# Editing a minibinder against UreE

The target is UreE, a bacterial accessory protein that helps deliver nickel to urease. The site lies on several of its strands and the neighbouring loops, and includes part of its histidine-rich tail.

Target sequence: MIHLIKVLDSPRPHSAELRLPIDKRIKSRLRAELEDGREVGLFLPRGLTLRNGDLLQSDDGLVVRIEAAPEPVSTVRSNNALALARVCYHLGNRHVPLQVEAGWVRYLHDHVLDDMVRGLGLEVAFEEAPFEPEAGAYQGGTHAGSHSHSHSHSHASDGNDESAHAGHSH

The starting binder is a helical miniprotein of 83 residues: SRDREMLREYIRYVIRELRNQARRFPELRDYYRELRRYLRRELRRVRRMNEDDIWDAIERFDDILSDFDDEVREAERRRRRRR

The predicted pose of the binder on its target:
């Protein structure tokens, strides 16, 4: 079994790919299979979220590229930036991991959240697509399928958005 | 055998992390002791695990640590809301 032990911080040629949904890209310990069929075991620092294009290196030098697998998501598209901001506010208040892009937001498919977003006056599309939530979305103990990444190397999760978590409790 | 030794090291790491966090929150002490007892028993069983058992255990113990981290975050919230 090949052991993936390191996340590279600079571009390198890769010779294999590992396709994973978000609930596996947040795990530090994981048995998985490369696209070419070889078995791998992840032994990474805790608190990382592996992103599409991240490079992992094995203990014997193999370089593997992470690919974000398509998965069931809800996507909210709008030309109205204020409407999208309101959606992000209400979903964020519920601690929903969100992917936030110019002109759209995305979350893992959930019909209750879809109904809430429709109640705000926006359309919701159910689709199979990669999910790359904002850094800090899985910080330190969100439930279900989420593993801690409270000491993520992404400084977006450390620098900006977690003052509410540190300064508040319900 | 490499995976077996990695599992032994990981169990010791998980016990240490659970202990460190339990020291911060006395209300988690009994839960820590229960998990420690379980993990020490599993450490004794490592010599008899096959490769599939080893990796299943690694993932299970990672889940244990993650579940404990959730309990720590709940305890932090209660402390900040102290009335």
């Amino acid at each position: 079994m090949i052991h993936l032990i390191k996340v590279l911080d600079s571009p390198r040629p890769h010779s294999a790919e590992l396709r994973l949904p978000i609930d596996k890209r947040i795990k530090s310990r994981l048995r998985a299979e490369l696209e070419d069929g070889r078995e791998v075991g992840l032994f990474l620092p805790r608190g990382l979220t592996l992103r599409n294009g991240d490079l992992l290196q094995s203990d014997d030098g193999l370089v593997v590229r992470i690919e974000a697998a398509p998965e069931p998501v809800s996507t909210v598209r709008s030309n109205n930036a204020l409407a999208l901001a309101r959606v992000c506010y209400h979903l964020g208040n519920r601690h929903v991991p969100l992917q936030v892009e110019a002109g759209w937001v995305r979350y893992l498919h959930d019909h209750v959240l879809d109904d809430m977003v429709r109640g705000l006056g926006l359309e919701v599309a159910f689709e199979e697509a990669p999910f790359e939530p904002e850094a800090g979305a899985y910080q330190g103990g969100t439930h279900a399928g989420s593993h801690s990444h409270s000491h993520s190397h992404s400084h977006a999760s450390d620098g900006n958005d977690e003052s509410a978590h540190a300064g508040h409790s319900h | 055998s490499r995976d077996r030794e990695m599992l032994r090291e990981y169990i010791r790491y998980v016990i240490r992390e659970l202990r460190n966090q339990a020291r911060r929150f006395p209300e988690l002490r009994d839960y820590y002791r229960e998990l420690r007892r379980y993990l020490r028993r599993e450490l004794r069983r490592v010599r008899r695990m096959n490769e599939d058992d080893i990796w299943d255990a690694i993932e299970r113990f990672d889940d244990i640590l993650s579940d404990f981290d959730d309990e720590v975050r709940e305890a932090e919230r209660r402390r900040r809301r102290r009335r």

All structures here are computed, and each effect comes from comparing modelled interfaces, not from measurement. Each round edits the template, meaning the best design so far, and is judged against it. Edits always refer to binder residues.

## p.Leu65Ala/p.Arg80Tyr

Is the p.Leu65Ala/p.Arg80Tyr variant likely to gain or lose affinity for the target?

Likely neither; predicted affinity holds, and the template stays. Leu65, on the binder's third helix, rests against target Arg46, which the smaller alanine only grazes. Binder position 80 makes no lasting contact with either side chain. As the binder shifts, its Asp62 gains a backbone hydrogen bond to target Arg46, which may offset the lost packing.

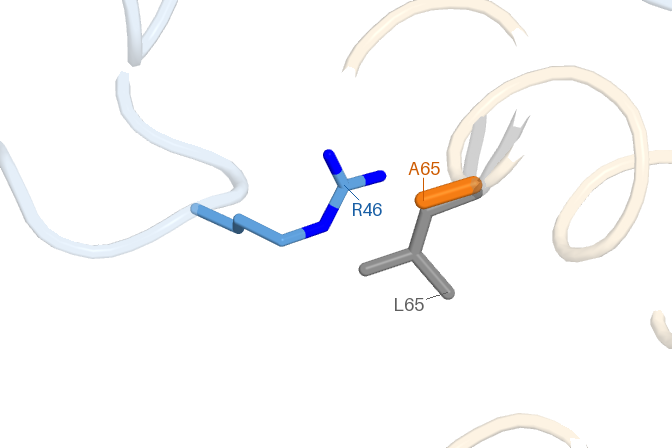
Close-up of p.Leu65Ala with target Arg46, the old binder laid onto the new pose; in close-ups the old side chain is gray, the new one orange and target residues blue. These views use one predicted model apiece and draw its polar contacts as dashes; only those that persist from model to model count as bonds in the text.

## p.Tyr10Phe

Is p.Tyr10Phe bad news for binding?

The prediction is neither good nor bad, so the edit is set aside. Tyr10, on the binder's first helix, leans against target Arg29, and phenylalanine does the same after a shift in pose. The edit removes only a hydroxyl, so the ring seems sufficient for this contact.

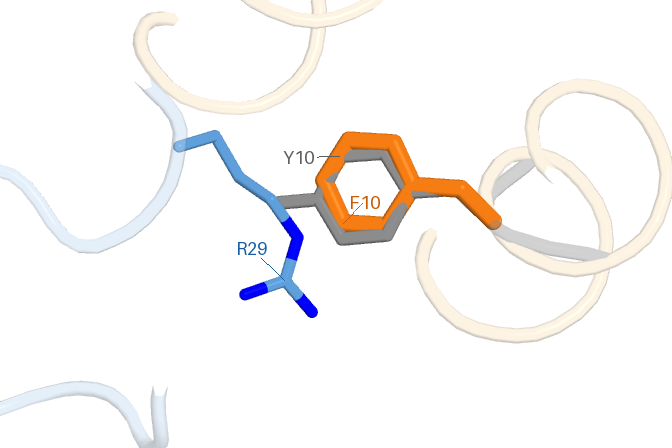
Close-up of p.Tyr10Phe with target Arg29, the old binder laid onto the new pose.

## p.Trp55Asp/p.Asp63Gln

For binding to the target, is p.Trp55Asp/p.Asp63Gln an upgrade or a downgrade?

A large predicted downgrade, and both edits are dropped. In the template, Trp55 on the binder's third helix lies across target Met1, Leu30, Arg31, Gly41 and Phe43, while binder Asp63 has no regular partner. The variant cannot be placed reliably on the target, so its contacts are unknown. Replacing a broad ring with a small charged group on a largely nonpolar patch is the likelier cause, though the edits are not tested apart.

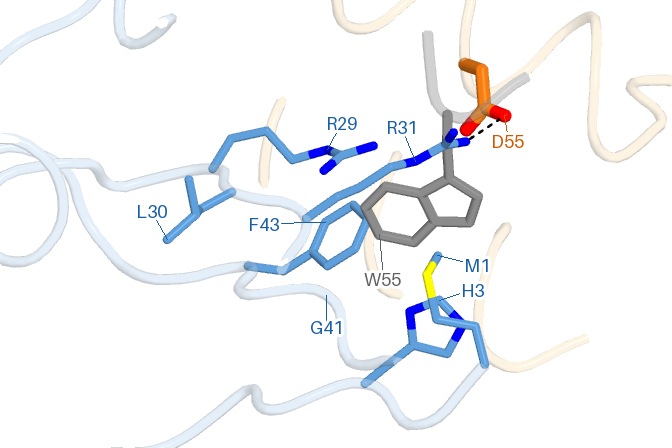
Close-up of p.Trp55Asp with target Met1, His3, Arg29, Leu30, Arg31, Gly41 and Phe43.

## p.Asp70Asn

Should I worry that p.Asp70Asn might wreck binding?

No, it seems to leave predicted binding alone, and the template stands. Asp70, on the binder's third helix, brushes Gly141 and His143 in the target's tail. The uncharged asparagine hydrogen-bonds to target Thr142, and in the shifted pose binder Asp62 adds a backbone hydrogen bond to target Arg46. Exposed hydrogen bonds compete with water, which may be why these bring no clear gain.

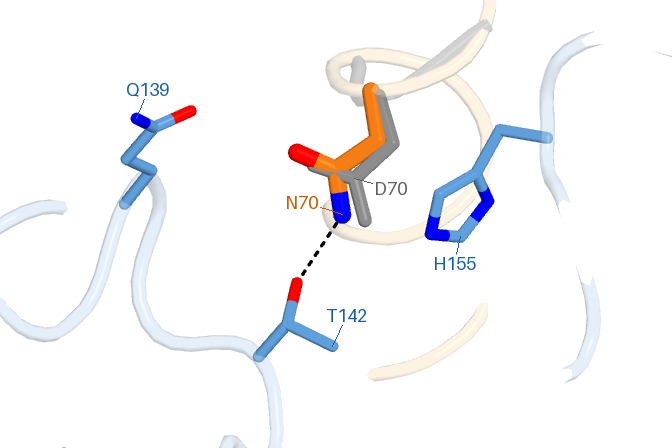
Close-up of p.Asp70Asn with target Gln139, Thr142 and His155, the old binder laid onto the new pose.

## p.Asp56Glu

After p.Asp56Glu, does the binder attach to the target better than before?

No, it is predicted to attach about as before, and the edit is not kept. Asp56, next to Trp55 on the binder, forms a salt bridge with target Arg31. Glutamate has the same charge but is longer, and it loses that contact as the pose moves. The bridge appears dispensable, perhaps because binder Asp52 can pair with the same arginine.

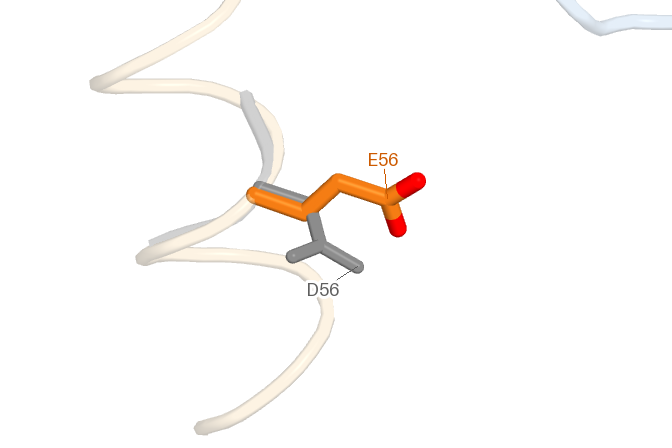
Close-up of p.Asp56Glu, the old binder laid onto the new pose, with no target residue near enough to be drawn.

## p.Asp69Glu

Is it true that p.Asp69Glu would cost the binder some of its binding?

False; it gains predicted binding, and this variant becomes the template. Asp69, on the binder's third helix, forms a salt bridge with target Arg46. Glutamate keeps the bridge, but the binder takes a different pose. The extra methylene may let the charges meet from a more favorable position, although the contacts alone do not explain the gain.

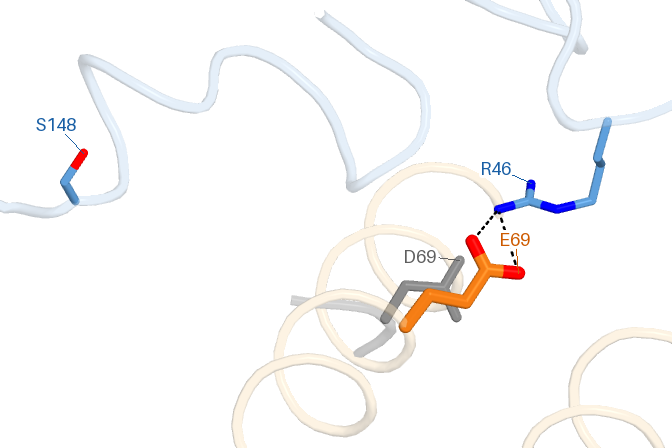
Close-up of p.Asp69Glu with target Arg46 and Ser148.

## p.Arg2Ala/p.Asp56Asn

Is p.Arg2Ala/p.Asp56Asn likely to raise or lower affinity?

It is predicted to lower it, so neither edit is kept. Arg2, at the start of the binder's first helix, rests on and hydrogen-bonds to target His3, and forms a salt bridge with target Asp59. Alanine gives up all of this. Binder Asn56, lacking aspartate's charge, only skims target Arg31 in the shifted pose. Since p.Asp56Glu broke that bridge harmlessly on the earlier template, losing Arg2 is the stronger suspect, but it is not isolated.

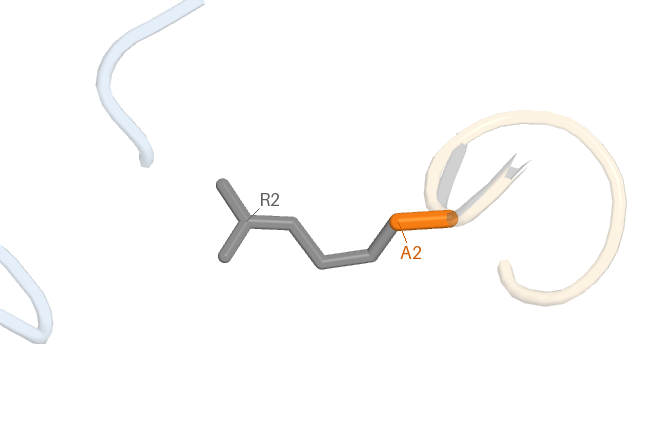
Close-up of p.Arg2Ala, the old binder laid onto the new pose, with no target residue in range to be drawn.

## p.Asp52Glu/p.Ser66Ala

Does p.Asp52Glu/p.Ser66Ala spell bad news for the binder?

Yes, predicted binding weakens, and the template is unchanged. Both edits sit on the binder's third helix, and the pose shifts. Asp52 forms a salt bridge with target Arg31, which the longer glutamate hardly touches. Binder Ser66 hydrogen-bonds to target Arg46, whereas alanine has no hydroxyl and only grazes it. Either lost link to an arginine, or both, could account for the decline.

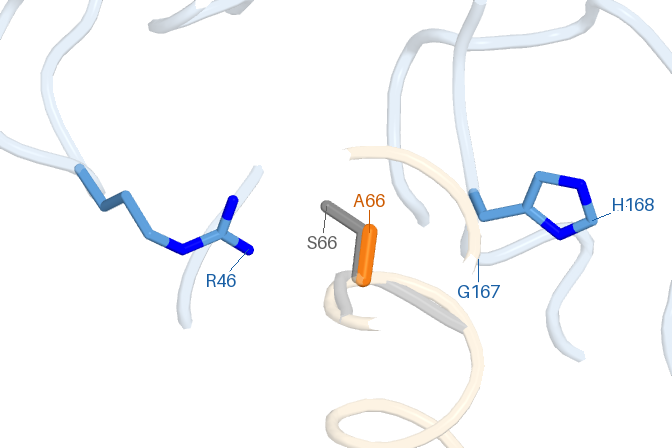
Close-up of p.Ser66Ala with target Arg46, Gly167 and His168, the old binder laid onto the new pose.

## p.Ile58Trp/p.Arg73Glu

Is the p.Ile58Trp/p.Arg73Glu variant an upgrade or a downgrade for binding?

A predicted downgrade, and it is discarded. Ile58, on the binder's third helix, sits against target Arg29; tryptophan keeps that contact and reaches target Phe43 too. Farther along, binder Arg73 lies against target Gly140 and hydrogen-bonds to its backbone, while glutamate merely brushes target Thr142. The binder adopts a different pose. The bulky ring may force that move, or the lost hold on the tail may matter more.

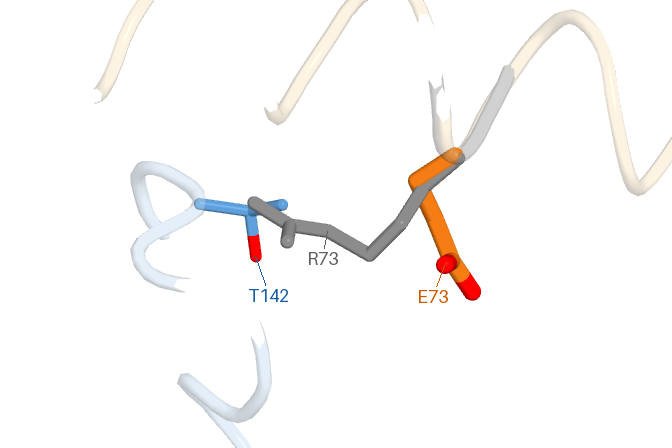
Close-up of p.Arg73Glu with target Thr142, the old binder laid onto the new pose.

## p.Ile58Leu/p.Phe61Ala

Should I be worried about what p.Ile58Leu/p.Phe61Ala does to binding?

No, it is expected to enhance it, and both edits enter the template. Binder Leu58 meets target Arg29 just as isoleucine does. One helical turn along, neither Phe61 nor Ala61 has lasting contact with the target. The pose shifts, and binder Arg73 gains a hydrogen bond to the backbone of target Gln139. Leucine and alanine both suit helices, and less bulk may let this helix settle better, but neither edit can be credited alone.

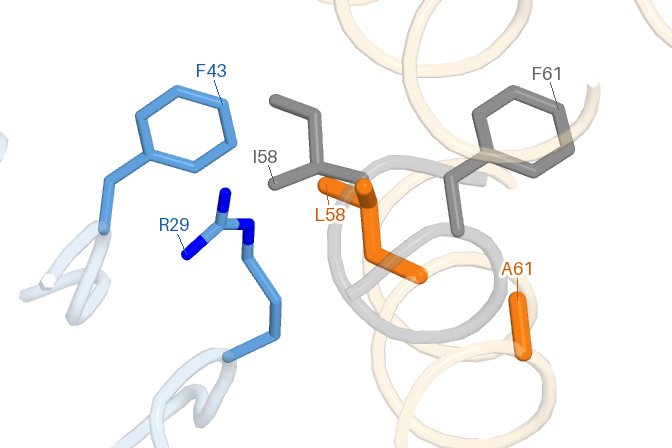
Close-up of p.Ile58Leu/p.Phe61Ala with target Arg29 and Phe43.

## p.Glu27Arg/p.Glu74Arg

Does the binder hold the target better after p.Glu27Arg/p.Glu74Arg?

No, modelled binding is much as before, and the edits are left out. Neither binder glutamate, on the second and third helices respectively, steadily touches the target. In the shifted pose, binder Arg27 grazes target Asn160, while binder Arg74 rests against target His155 and hydrogen-bonds to it. Both partners belong to a tail that is probably flexible, which could limit the value of these contacts.

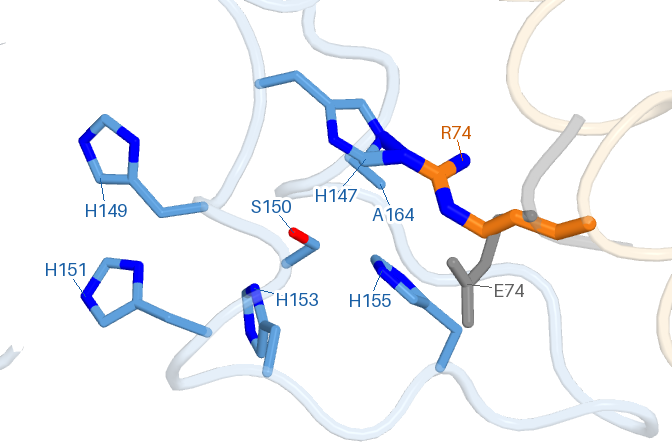
Close-up of p.Glu74Arg with target tail residues including His151, His153 and His155.

## p.Leu28Met/p.Asp63Ala

Is it true that the binder loses binding with p.Leu28Met/p.Asp63Ala?

False; predicted binding is retained, and the template stays. Position 28, on the binder's second helix, has no regular target contact as leucine or methionine. Binder Asp63 forms a salt bridge with target Lys27 in this template, and alanine removes it. The binder shifts, bringing its Ser66 against target Thr142. Either the bridge is worth little or the new contact compensates.

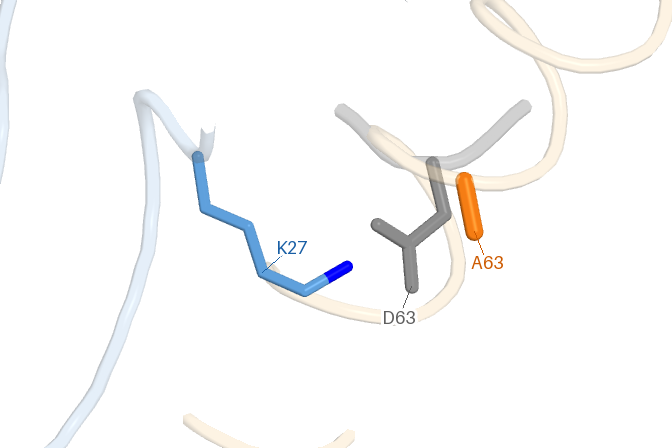
Close-up of p.Asp63Ala with target Lys27.

## p.Arg78Glu

Is affinity likely to rise or fall with p.Arg78Glu?

Neither; it is predicted to hold, and the edit is not adopted. Position 78, near the end of the binder's third helix, has no persistent target contact with either charge. The pose moves and binder Asp56 loses its salt bridge to target Arg31, again suggesting that this bridge is optional.

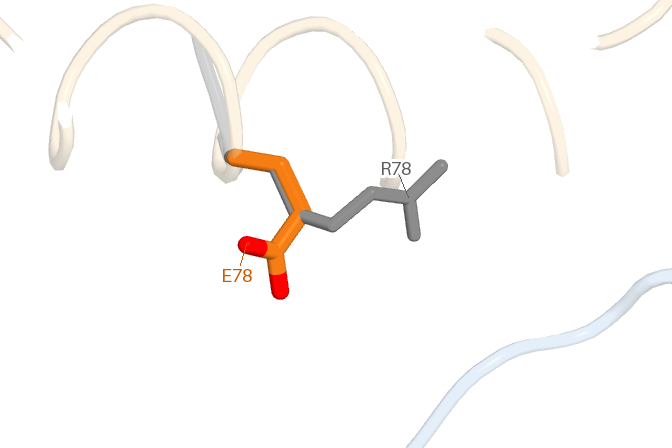
Close-up of p.Arg78Glu, the old binder laid onto the new pose, with no target residue close enough to appear.

## p.Arg78Tyr

Is p.Arg78Tyr bad news for the binder's hold on the target?

It is predicted to be neither good nor bad, so the template keeps arginine. Despite a shift in pose, binder Tyr78 finds no steady partner either. Positive, negative and aromatic side chains all fare alike here, as expected of a position outside the interface.

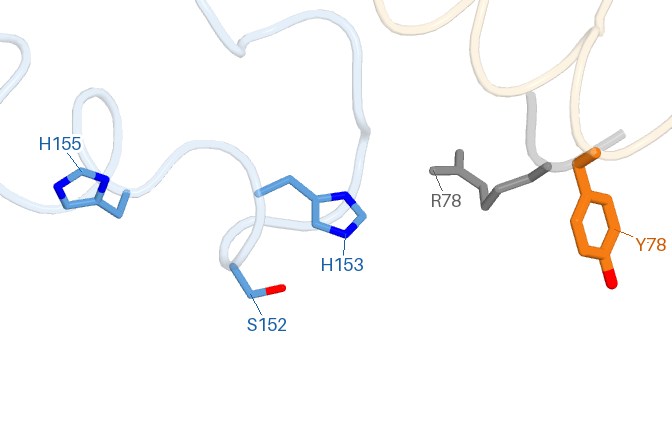
Close-up of p.Arg78Tyr with target Ser152, His153 and His155.

## p.Tyr10Phe/p.Leu65Ala

For binding, is p.Tyr10Phe/p.Leu65Ala an upgrade or a downgrade?

A predicted upgrade, and both edits are carried forward. In this template, binder Tyr10 leans on target Arg29 and hydrogen-bonds to target Arg46. Phenylalanine gives up the hydrogen bond but rests against both arginines. Binder Ala65 keeps leucine's contact with target Arg46.

As the pose shifts, binder Glu59 gains a salt bridge to target Arg31, and binder Asp62 settles against target Ser28 and hydrogen-bonds to its backbone. Binder Arg73 loses its bond to target Gln139. Trimming both side chains may allow a closer fit. Each edit appeared in a neutral variant of the starting design, so the benefit probably depends on their pairing or on the edits adopted since.

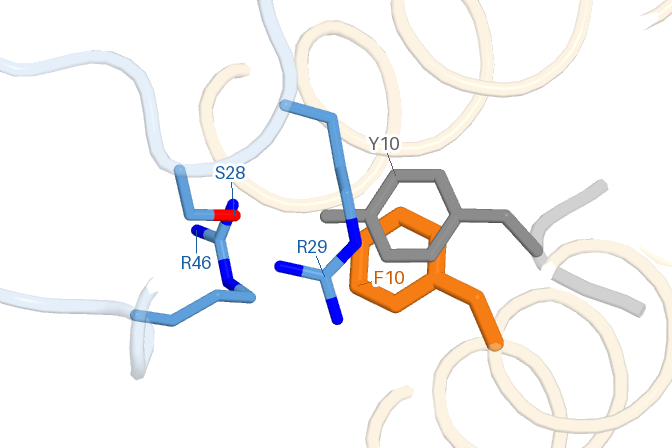
Close-up of p.Tyr10Phe with target Ser28, Arg29 and Arg46.

## The best design

The best design carries p.Tyr10Phe/p.Ile58Leu/p.Phe61Ala/p.Leu65Ala/p.Asp69Glu. It is predicted to bind far better than the starting design, and its interface is modelled with confidence.

Final sequence: SRDREMLREFIRYVIRELRNQARRFPELRDYYRELRRYLRRELRRVRRMNEDDIWDALERADDIASDFEDEVREAERRRRRRR

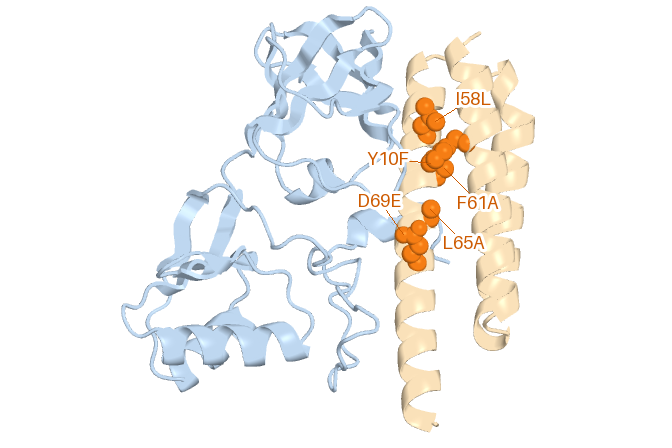
The whole final complex, with the target pale blue, the binder pale orange and side chains that differ from the start as orange spheres.

## What does UreE want from a binder?

The predictions favor a nonpolar centre flanked by acidic and polar side chains that meet the target's arginines. Binder Trp55 supplies a broad ring over target Met1, Leu30, Arg31, Gly41 and Leu42, with binder Met6 against target Phe43. Binder Phe10 and Leu58 cover target Arg29. Small alanines at binder positions 61 and 65 do well alongside them.

Target Arg46 is best served by binder Asp62, the hydroxyl of Ser66 and a glutamate at position 69, and target Arg31 by binder Asp52 and Glu59. Binder Arg2 supplies a long, positive side chain for target His3 and Asp59. Some of these roles rest only on modelled contacts or paired edits.

The binder's Asp56 and Asp63 bridges look optional, position 78 is tolerant, and added contacts with the target's tail do not reliably help. The predictions argue most strongly against the pair that puts a small charged residue in place of Trp55. They also disfavor the pairs that remove Arg2, disturb Asp52 and Ser66, or combine a bulky ring at binder position 58 with a reversed charge at 73.